# An antibody Fv against a Streptomyces DUF2690 protein

The binder covers the target's N-terminal loops and short helix, together with a neighbouring stretch of β-strand, a surface that mixes charged, polar and aromatic side chains. The target is a DUF2690 domain-containing protein from Streptomyces sp. NWU339, and the sequence may be one domain of it. Every structure and effect here is predicted, and none rests on a binding measurement.

Target: MPTAHCRDESCFGIDPKYAICKEDAATYCTGTAHSVLVELRFSSTCQAAWAEMSGTSQGDVVRVTNNAGRSRPYTQQWGRDAHTTMVEARNPDAAACARTPRGEVCATKPATTSTAPTPGLGQPVPAERARCPRIRERCITAVQRRA

Starting Fv: VH: QVQLQQSDAELVKPGASVKISCKASGYTFTDNLIHWAKQKPEQGLEWIGYIDPEGGSAKYNEKFKGKATLTADKSSSTAYMQLNSLTSEDSAVYFCKRGQRDHWGQGTTLTVSS VL: DIQMTQSPASLSVSVGETVTITCRASENIDKGLAWYQQKQGKSPQLLVYAADNLADGVPSRFSGSGSGTQYSLKINSLQSEDFGSYYCQHLKSYPWTFGGGTRLEIK

The two are predicted to dock like this:
């Protein structure tokens, strides 16, 4: 079985760069617009997800939100990409979106199956067989706007 | 550069309350959790909990529920820890820190003495 | 709660020696472990995360290892700036408990 740094709720707010979770992570959902790519990244070992964006600039915001409404934003500080810290997620029940001056881009399209698990780890859920969350902007908007 | 500046040392009497501040600068305050830890000279470090400045929710070590209250103020980029019903066992150095990143406040010494 | 047993509590050594500090967890923590260095009167500083990854800027004479319940921090060719206290912390589940610490002193 793969070794995990954190799992489920204990992954909330942890940077995947500093966690074992990135070793078995795969992209489960993507979205593109305005030369921006957004990815929903998921680790089955950690039961946690985060969002990545690329083709972006300082000040752009990427966000991951799980089905419980827990959310991790990140404001890009430099370079051309950024990622969030993690939320707990299962079958990756999470949404990933980027907000830029040219519009919002959300990962609403299931990824292809080009990502393979690391040898020696347990069998992760393949992207095309995962319950990759459908459109998350509408779910996020409804929850966050009803305040 | 990233800084976490904590409030000054406190000398207080048993039974009082104190509110320790942790002002963040050099990054977007809501992007990271703020964790708090307690250190006594002979007893080492204890994790108290975290505050999520984005949503305002906190998570506590069960040992500190009722003792500590964690909050954050987005407008001033400041996290707070209030300690209630102080006893000599609360005398310690208290640290705030940014998530798991290697950025800690300088520490705030609390002395509870009659 | 997961208990962290750190040993030794103190150690007196000379510059140039190699030291090993250990932490045992009361249950499997799956490499969810960090090591910190703390100089007298200062805040802790991260040395190692996820059991065996050096934090940015940490000299290569430091290394972490272990899995399951047994973890170690090794310091090769000890330098004068390495004296101070060392702590492990697990991050597997809440609460994130620390080991009792190891004070490393010059002989």
């Amino acid at each position: 079985m793969p070794t995990a740094h954190c799992r489920d709720e204990s992954c909330f707010g942890i940077d995947p760069k500093y966690a074992i979770c990135k070793e078995d992570a795969a992209t489960y959902c993507t979205g593109t617009a305005h030369s921006v790519l957004v990815e929903l990244r998921f680790s089955s070992t950690c039961q946690a997800a985060w969002a990545e964006m690329s083709g972006t600039s300082q000040g752009d915001v990427v966000r991951v939100t799980n089905n419980a409404g827990r959310s991790r934003p990140y404001t890009q500080q430099w370079g051309r990409d950024a990622h969030t810290t993690m939320v707990e997620a299962r079958n990756p029940d999470a949404a990933a979106c980027a907000r830029t001056p040219r519009g919002e881009v959300c990962a609403t399209k299931p990824a292809t199956t080009s990502t393979a698990p690391t040898p020696g780890l347990g069998q992760p859920v393949p992207a095309e067989r995962a319950r990759c969350p459908r459109i998350r902007e509408r779910c996020i908007t409804a929850v966050q706007r009803r305040a | 550069q990233v800084q976490l500046q904590q409030s000054d040392a406190e000398l207080v009497k048993p039974g009082a309350s104190v509110k320790i501040s942790c002002k963040a600068s050099g990054y977007t305050f809501t992007d990271n959790l703020i964790h708090w830890a307690k250190q006594k000279p002979e007893q080492g470090l204890e994790w108290i909990g975290y505050i999520d400045p984005e949503g305002g929710s906190a998570k506590y070590n069960e040992k500190f529920k009722g003792k500590a209250t964690l909050t954050a103020d987005k407008s001033s980029s400041t996290a707070y820890m209030q300690l209630n019903s102080l006893t000599s066992e609360d005398s310690a150095v208290y640290f705030c820190k940014r998530g798991q990143r290697d950025h800690w406040g300088q520490g705030t010494t609390l002395t509870v003495s009659s | 709660d997961i208990q962290m047993t750190q040993s030794p509590a103190s150690l007196s050594v000379s510059v140039g020696e190699t030291v090993t500090i250990t932490c045992r967890a009361s249950e499997n923590i799956d490499k969810g472990l960090a090591w910190y260095q703390q100089k007298q009167g200062k805040s802790p500083q991260l040395l190692v995360y996820a059991a065996d990854n050096l934090a940015d800027g940490v000299p290569s004479r430091f290394s972490g290892s272990g899995s399951g319940t047994q973890y170690s921090l090794k310091i090769n060719s000890l330098q004068s700036e390495d004296f101070g206290s060392y702590y492990c912390q697990h991050l597997k589940s809440y609460p994130w408990t620390f080991g009792g610490g190891t004070r490393l002193e010059i002989k």

Numbering is sequential along each chain. Binder residues are marked VH or VL, and unmarked residues belong to the target.

## The strand and the N-terminal loops

Round 1 combines VH E54Q, VL N53K and VL L91Y. VH Glu54 forms a salt bridge with Arg63 and rests on Pro73, VL Asn53 has no steady partner, and VL Leu91 lies against His5. Predicted affinity rises, and all three substitutions enter the running best. VH Gln54 keeps Pro73 and hydrogen-bonds to Arg63 and to the side chain and backbone of Ser71, while VL Lys53 finds no partner and VL Tyr91 only grazes His5. An amide both donates and accepts hydrogen bonds, which may suit this site, though its contribution is not isolated.

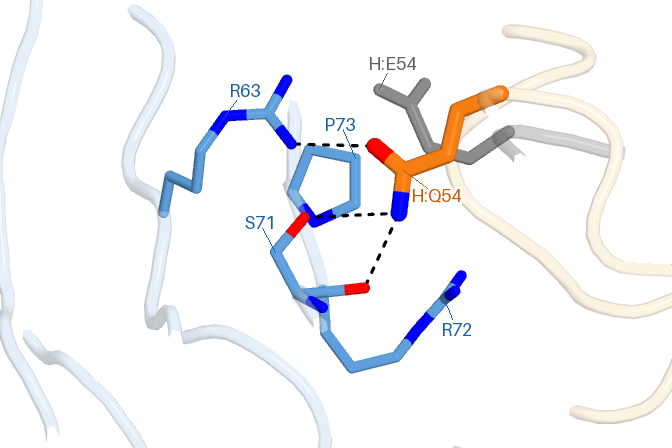
VH E54Q beside Arg63, Ser71 and Pro73, with the old side chain gray, the new one orange and target residues blue. In every panel, a dashed line is a polar contact in that particular model; some don't hold up in repeat predictions, and the text doesn't count them.

Round 2 tries VL D30Y and VL K92Y. VL Asp30 brushes His5, and VL Lys92 bonds to Ser10 through its backbone. The pair is predicted to be tolerated, without gain, so the running best stands. VL Tyr30 only skims Ala4 and His5, and VL Tyr92 keeps the backbone bond, which needs no particular side chain.

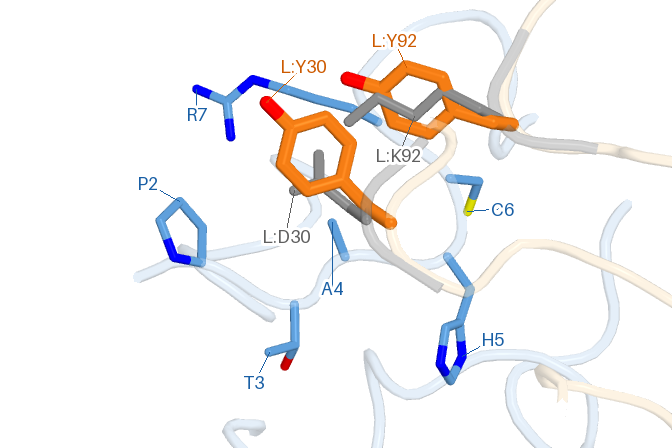
VL D30Y and VL K92Y beside the target segment from Pro2 to Arg7.

In round 3, VH L33V accompanies VH D102S. VH Leu33 sits against Phe12 and Arg72, whereas VH Asp102 has no lasting target contact. Predicted affinity falls sharply. VH Val33 hardly reaches either partner, VH Ser102 stays out of contact, the pose shifts, and VH Gln54 loses its bond to the Ser71 backbone. Valine is probably too short, although the serine may contribute indirectly.

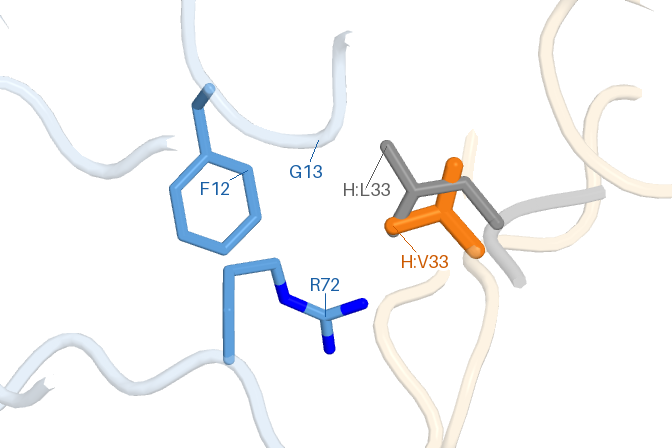
VH L33V with Phe12, Gly13 and Arg72.

## Around Ser10 and His5

Round 4 makes VL Y94L and VL W96Y. VL Tyr94 rests on Ser10, and VL Trp96 has only a glancing contact with Ile14. The combination is predicted to be advantageous and is carried forward. VL Leu94 covers both Glu9 and Ser10, and VL Tyr96 lies against Ser10 and hydrogen-bonds to its backbone. VH Tyr50 also gains a hydrogen bond to Arg70. The two smaller side chains may let CDR-L3 fit the short helix more closely.

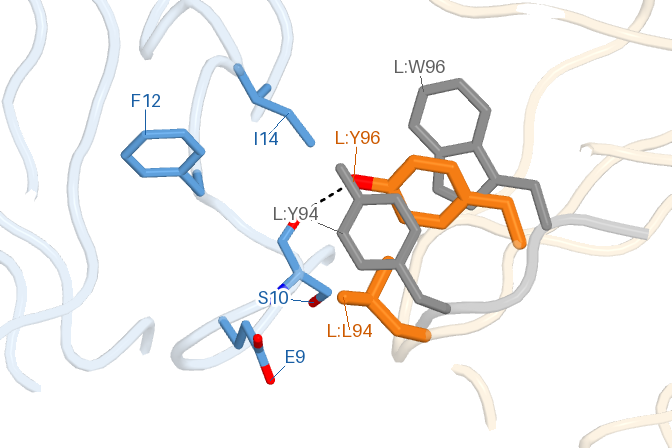
VL Y94L and VL W96Y with Glu9, Ser10, Phe12 and Ile14.

Round 5 applies VL D30Y and VL K92Y to this updated background. VL Asp30 now touches Thr3, and VL Lys92 bonds to the Ala4 backbone as well as to Ser10. Predicted affinity is essentially unchanged, and neither substitution is kept. VL Tyr30 retains Thr3, while VL Tyr92 keeps Ser10 and exchanges the Ala4 bond for contact with Arg7, apparently an even trade.

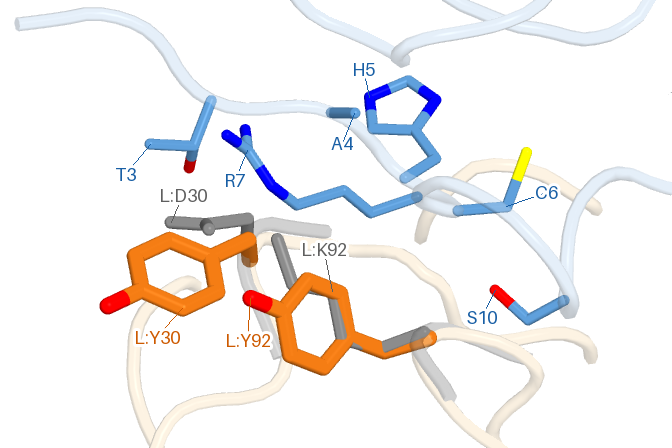
VL D30Y and VL K92Y near Thr3, Ala4, Arg7 and Ser10.

Round 6 brings together VL K53F, VL Y91S and VL L94I. VL Lys53 has no steady partner, VL Tyr91 now leans on His5, and VL Leu94 covers Glu9 and Ser10. The set is predicted to be severely damaging, and no reliable pose emerges. Losing the ring beside His5 or adding β-branching near the helix could be responsible, but there are no new contacts to judge by.

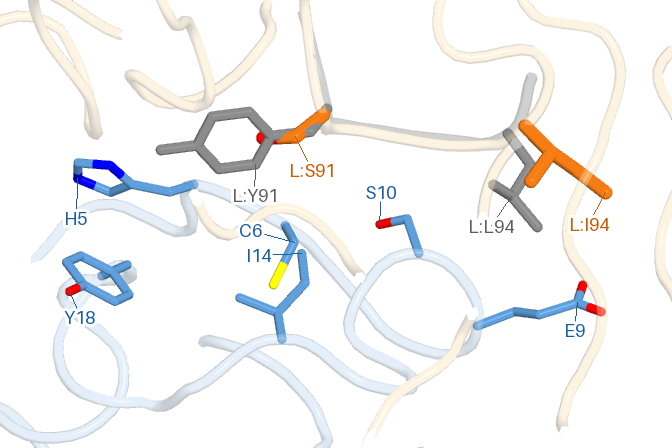
VL Y91S and VL L94I, overlaid on the earlier pose, near His5, Glu9 and Ser10.

Round 7 tests VL K31V, VL G32T and VL Y91T. VL Lys31 and VL Gly32 both graze His5, which VL Tyr91 contacts more fully. Predicted affinity falls steeply, and the binder cannot be placed with confidence. As in round 6, a small residue replaces VL Tyr91, suggesting that bulk matters there, though threonine might also crowd the space left by glycine.

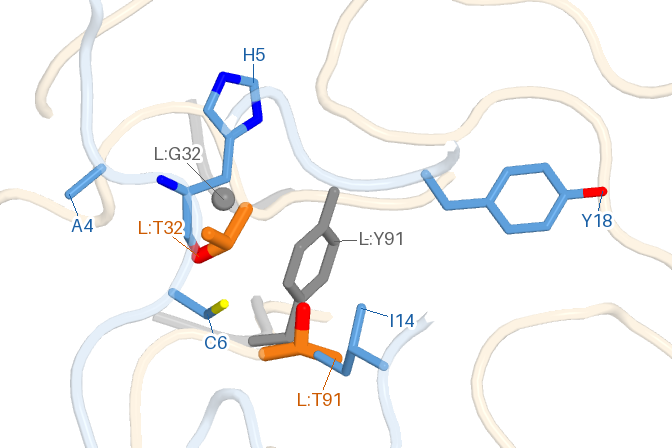
VL Y91T and VL G32T, overlaid on the earlier pose, near His5, Ile14 and Tyr18.

## The Phe12 patch and the light-chain rim

Round 8 introduces VH Y50F, VL D30S and VL A50M. VH Tyr50 lies on Phe12 and bonds to Arg70, VL Asp30 touches Thr3, and VL Ala50 meets His5. Together they are predicted to be damaging. VL Ser30 keeps Thr3, and VL Met50 extends from His5 to Tyr18 and Ala19. VH Phe50 retains Phe12 but lacks the hydroxyl for Arg70, a loss that may outweigh the methionine's added contact.

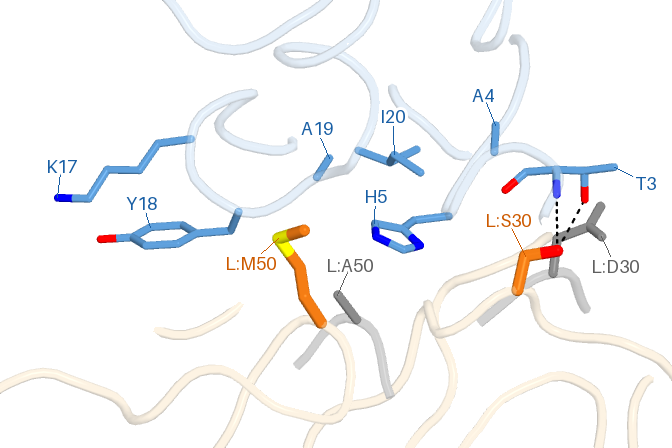
VL D30S and VL A50M with Thr3, His5, Tyr18 and Ala19.

Round 9 pairs VH L33V with VL S93V. VH Leu33 spans Phe12, Gly13 and Arg72, while VL Ser93 skims Ser10. Predicted affinity falls. VH Val33 reaches only Phe12, VL Val93 remains peripheral, and VH Gln54 again loses the Ser71 backbone bond. New contacts from VH Asp52 to Phe12 and from the VL Asp30 backbone to His5 do not compensate. Two losses with different companions suggest that leucine's reach matters.

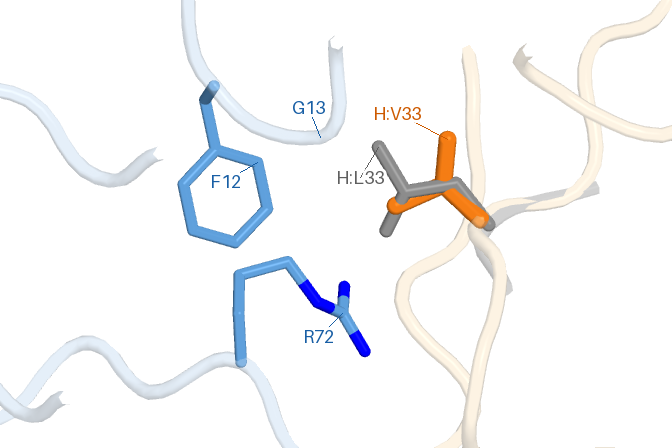
VH L33V shown against Phe12, Gly13 and Arg72.

Round 10 combines VH N32G and VL K92Y. VH Asn32 brushes Arg72, and VL Lys92 bonds to the Ala4 backbone and to Ser10. Predicted affinity rises, and both join the running best. VH Gly32 still only brushes Arg72, while VL Tyr92 gives up Ala4, keeps Ser10 and adds a backbone-to-backbone hydrogen bond with Arg7. Elsewhere, VL Asp56 gains a salt bridge with Lys17 and VH Gln100 leaves Ile14. A small resettling of the loops may explain the gain. VL K92Y brought none alongside VL D30Y, so it cannot be credited alone.

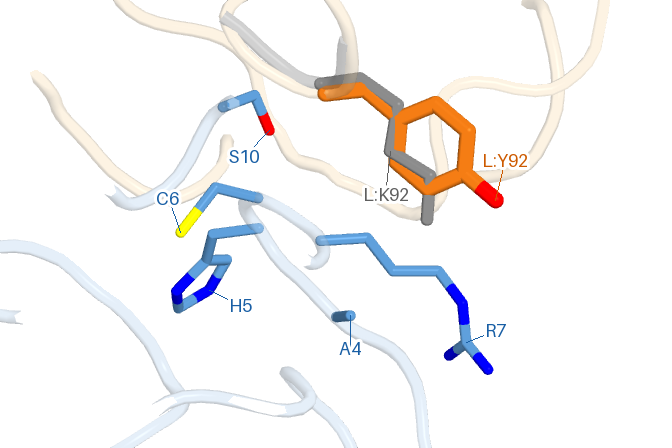
VL K92Y with Ala4, Arg7 and Ser10.

Round 11 makes VH Y50D and VL Y96L. VH Tyr50 contacts Phe12 and bonds to Arg70, and VL Tyr96 rests on Ser10 and bonds to its backbone. The predicted effect is severely damaging, with no dependable pose. Each substitution removes a ring and a hydroxyl, so both packing and hydrogen bonding probably suffer.

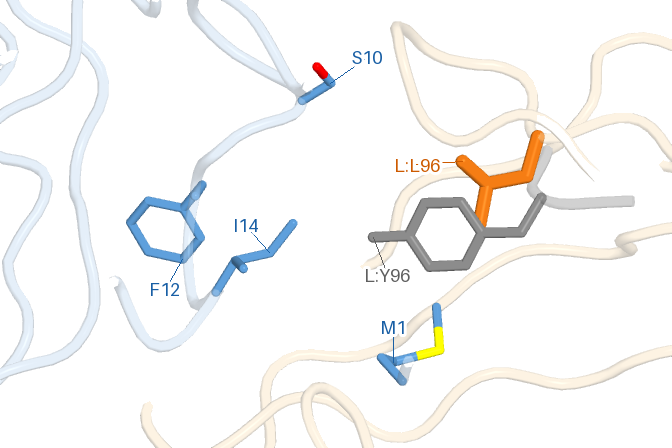
VL Y96L with Ser10, Phe12 and Ile14.

## CDR-H3 and the loops around it

Round 12 tries VH Q100R and VL L94S. VH Gln100 now lies against Tyr74 and Thr85, and VL Leu94 covers Glu9 and Ser10. Predicted affinity falls a long way. In a shifted pose, VH Arg100 forms a salt bridge with Asp8 and contacts Ala89 and Arg90, close to the latter's like charge. VL Ser94 loses steady contact, and the links from VH Asp31 to Arg72, VH Leu33 to Gly13 and VH Tyr50 to Arg70 disappear. One new salt bridge seems poor compensation for that network.

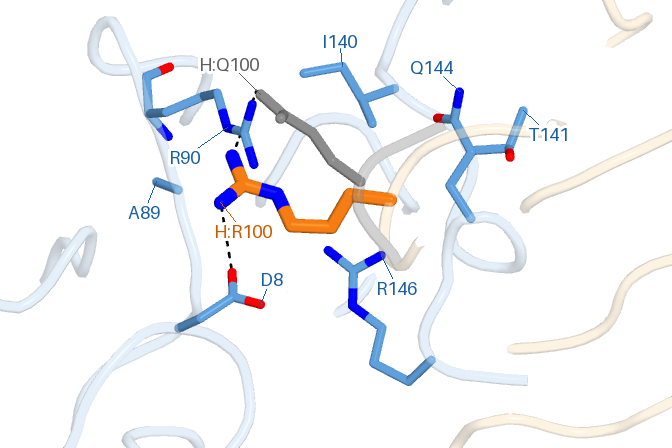
VH Q100R, with the old binder overlaid on the new pose, near Asp8, Ala89 and Arg90.

Round 13 replaces two glycines through VH G99D and VL G32Y. VH Gly99 grazes Gly13, and VL Gly32 grazes His5. This is predicted to be highly damaging. VH Asp99 adds no contact, while VL Tyr32 meets His5, Ala19 and Ile20 and bonds to the Ile20 backbone. However, VH Thr28 loses Thr75, VH Tyr50 loses Arg70 and VL Ala50 loses His5. The added bulk may wedge the surfaces apart, or the aspartate may be poorly accommodated.

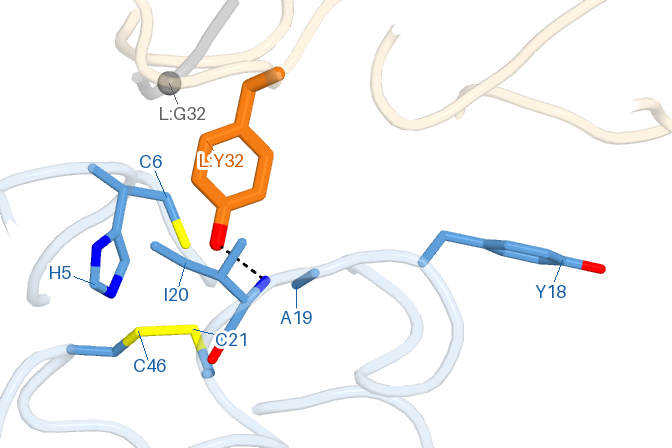
VL G32Y with His5, Ala19 and Ile20.

Round 14 combines VH Y50F, VL G32S and VL L94I. The original residues contact Phe12 and Arg70, His5 (lightly), and Glu9 and Ser10, respectively. Predicted affinity falls sharply, and no credible pose is found. Each position has also changed in earlier losing combinations, so the cause cannot be pinned to one.

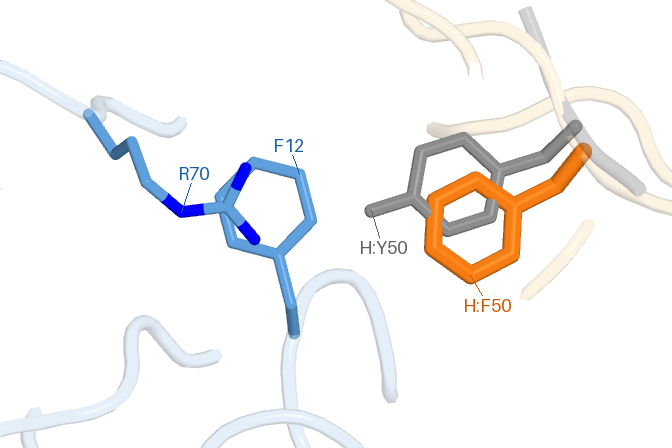
VH Y50F, overlaid on the earlier pose, with Phe12 and Arg70.

## The whole interface

The best design is that of round 10, carrying VH N32G and E54Q with VL N53K, L91Y, K92Y, Y94L and W96Y. Its predicted affinity is far above that of the start, and its modelled interface is confident.

Final Fv: VH: QVQLQQSDAELVKPGASVKISCKASGYTFTDGLIHWAKQKPEQGLEWIGYIDPQGGSAKYNEKFKGKATLTADKSSSTAYMQLNSLTSEDSAVYFCKRGQRDHWGQGTTLTVSS VL: DIQMTQSPASLSVSVGETVTITCRASENIDKGLAWYQQKQGKSPQLLVYAADKLADGVPSRFSGSGSGTQYSLKINSLQSEDFGSYYCQHYYSLPYTFGGGTRLEIK

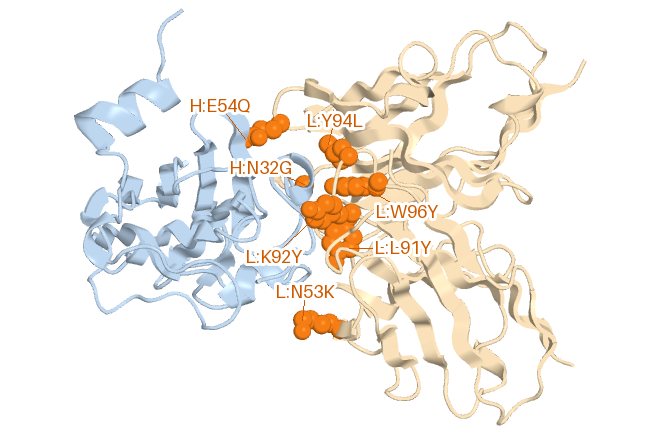
The final complex, with the target pale blue, the binder pale orange and side chains that differ from the start as orange spheres.

Along the strand and around Phe12, the predictions favor hydrophobic reach combined with hydrogen bonding: VH Leu33 across Phe12, Gly13 and Arg72, VH Tyr50 linking Phe12 to Arg70, and VH Gln54 at Arg63. VH Asp31 bonds to Arg72 and Thr75, and neutral VH Gln100 rests on Tyr74 and Thr85.

At the N-terminal segment they favor a tyrosine-rich CDR-L3. VL Tyr91 lies on His5, VL Tyr91, Tyr92 and Tyr96 all hydrogen-bond with Ser10, and VL Leu94 covers Glu9 and Ser10. Modelled salt bridges complete the interface, joining VH Asp52 to Arg72, VH Lys59 to Glu9, VH Arg101 to Asp15, VL Lys53 to Glu23 and VL Asp56 to Lys17, though none is tested by substitution once formed.

The predictions disfavor shortening VH Leu33, replacing VH Tyr50, shrinking VL Tyr91 or Tyr96, changing VL Leu94 to isoleucine or serine, enlarging VL Gly32, and adding charge at VH 99 or 100. Because all these were tried in combinations, they are cautions rather than separately established rules.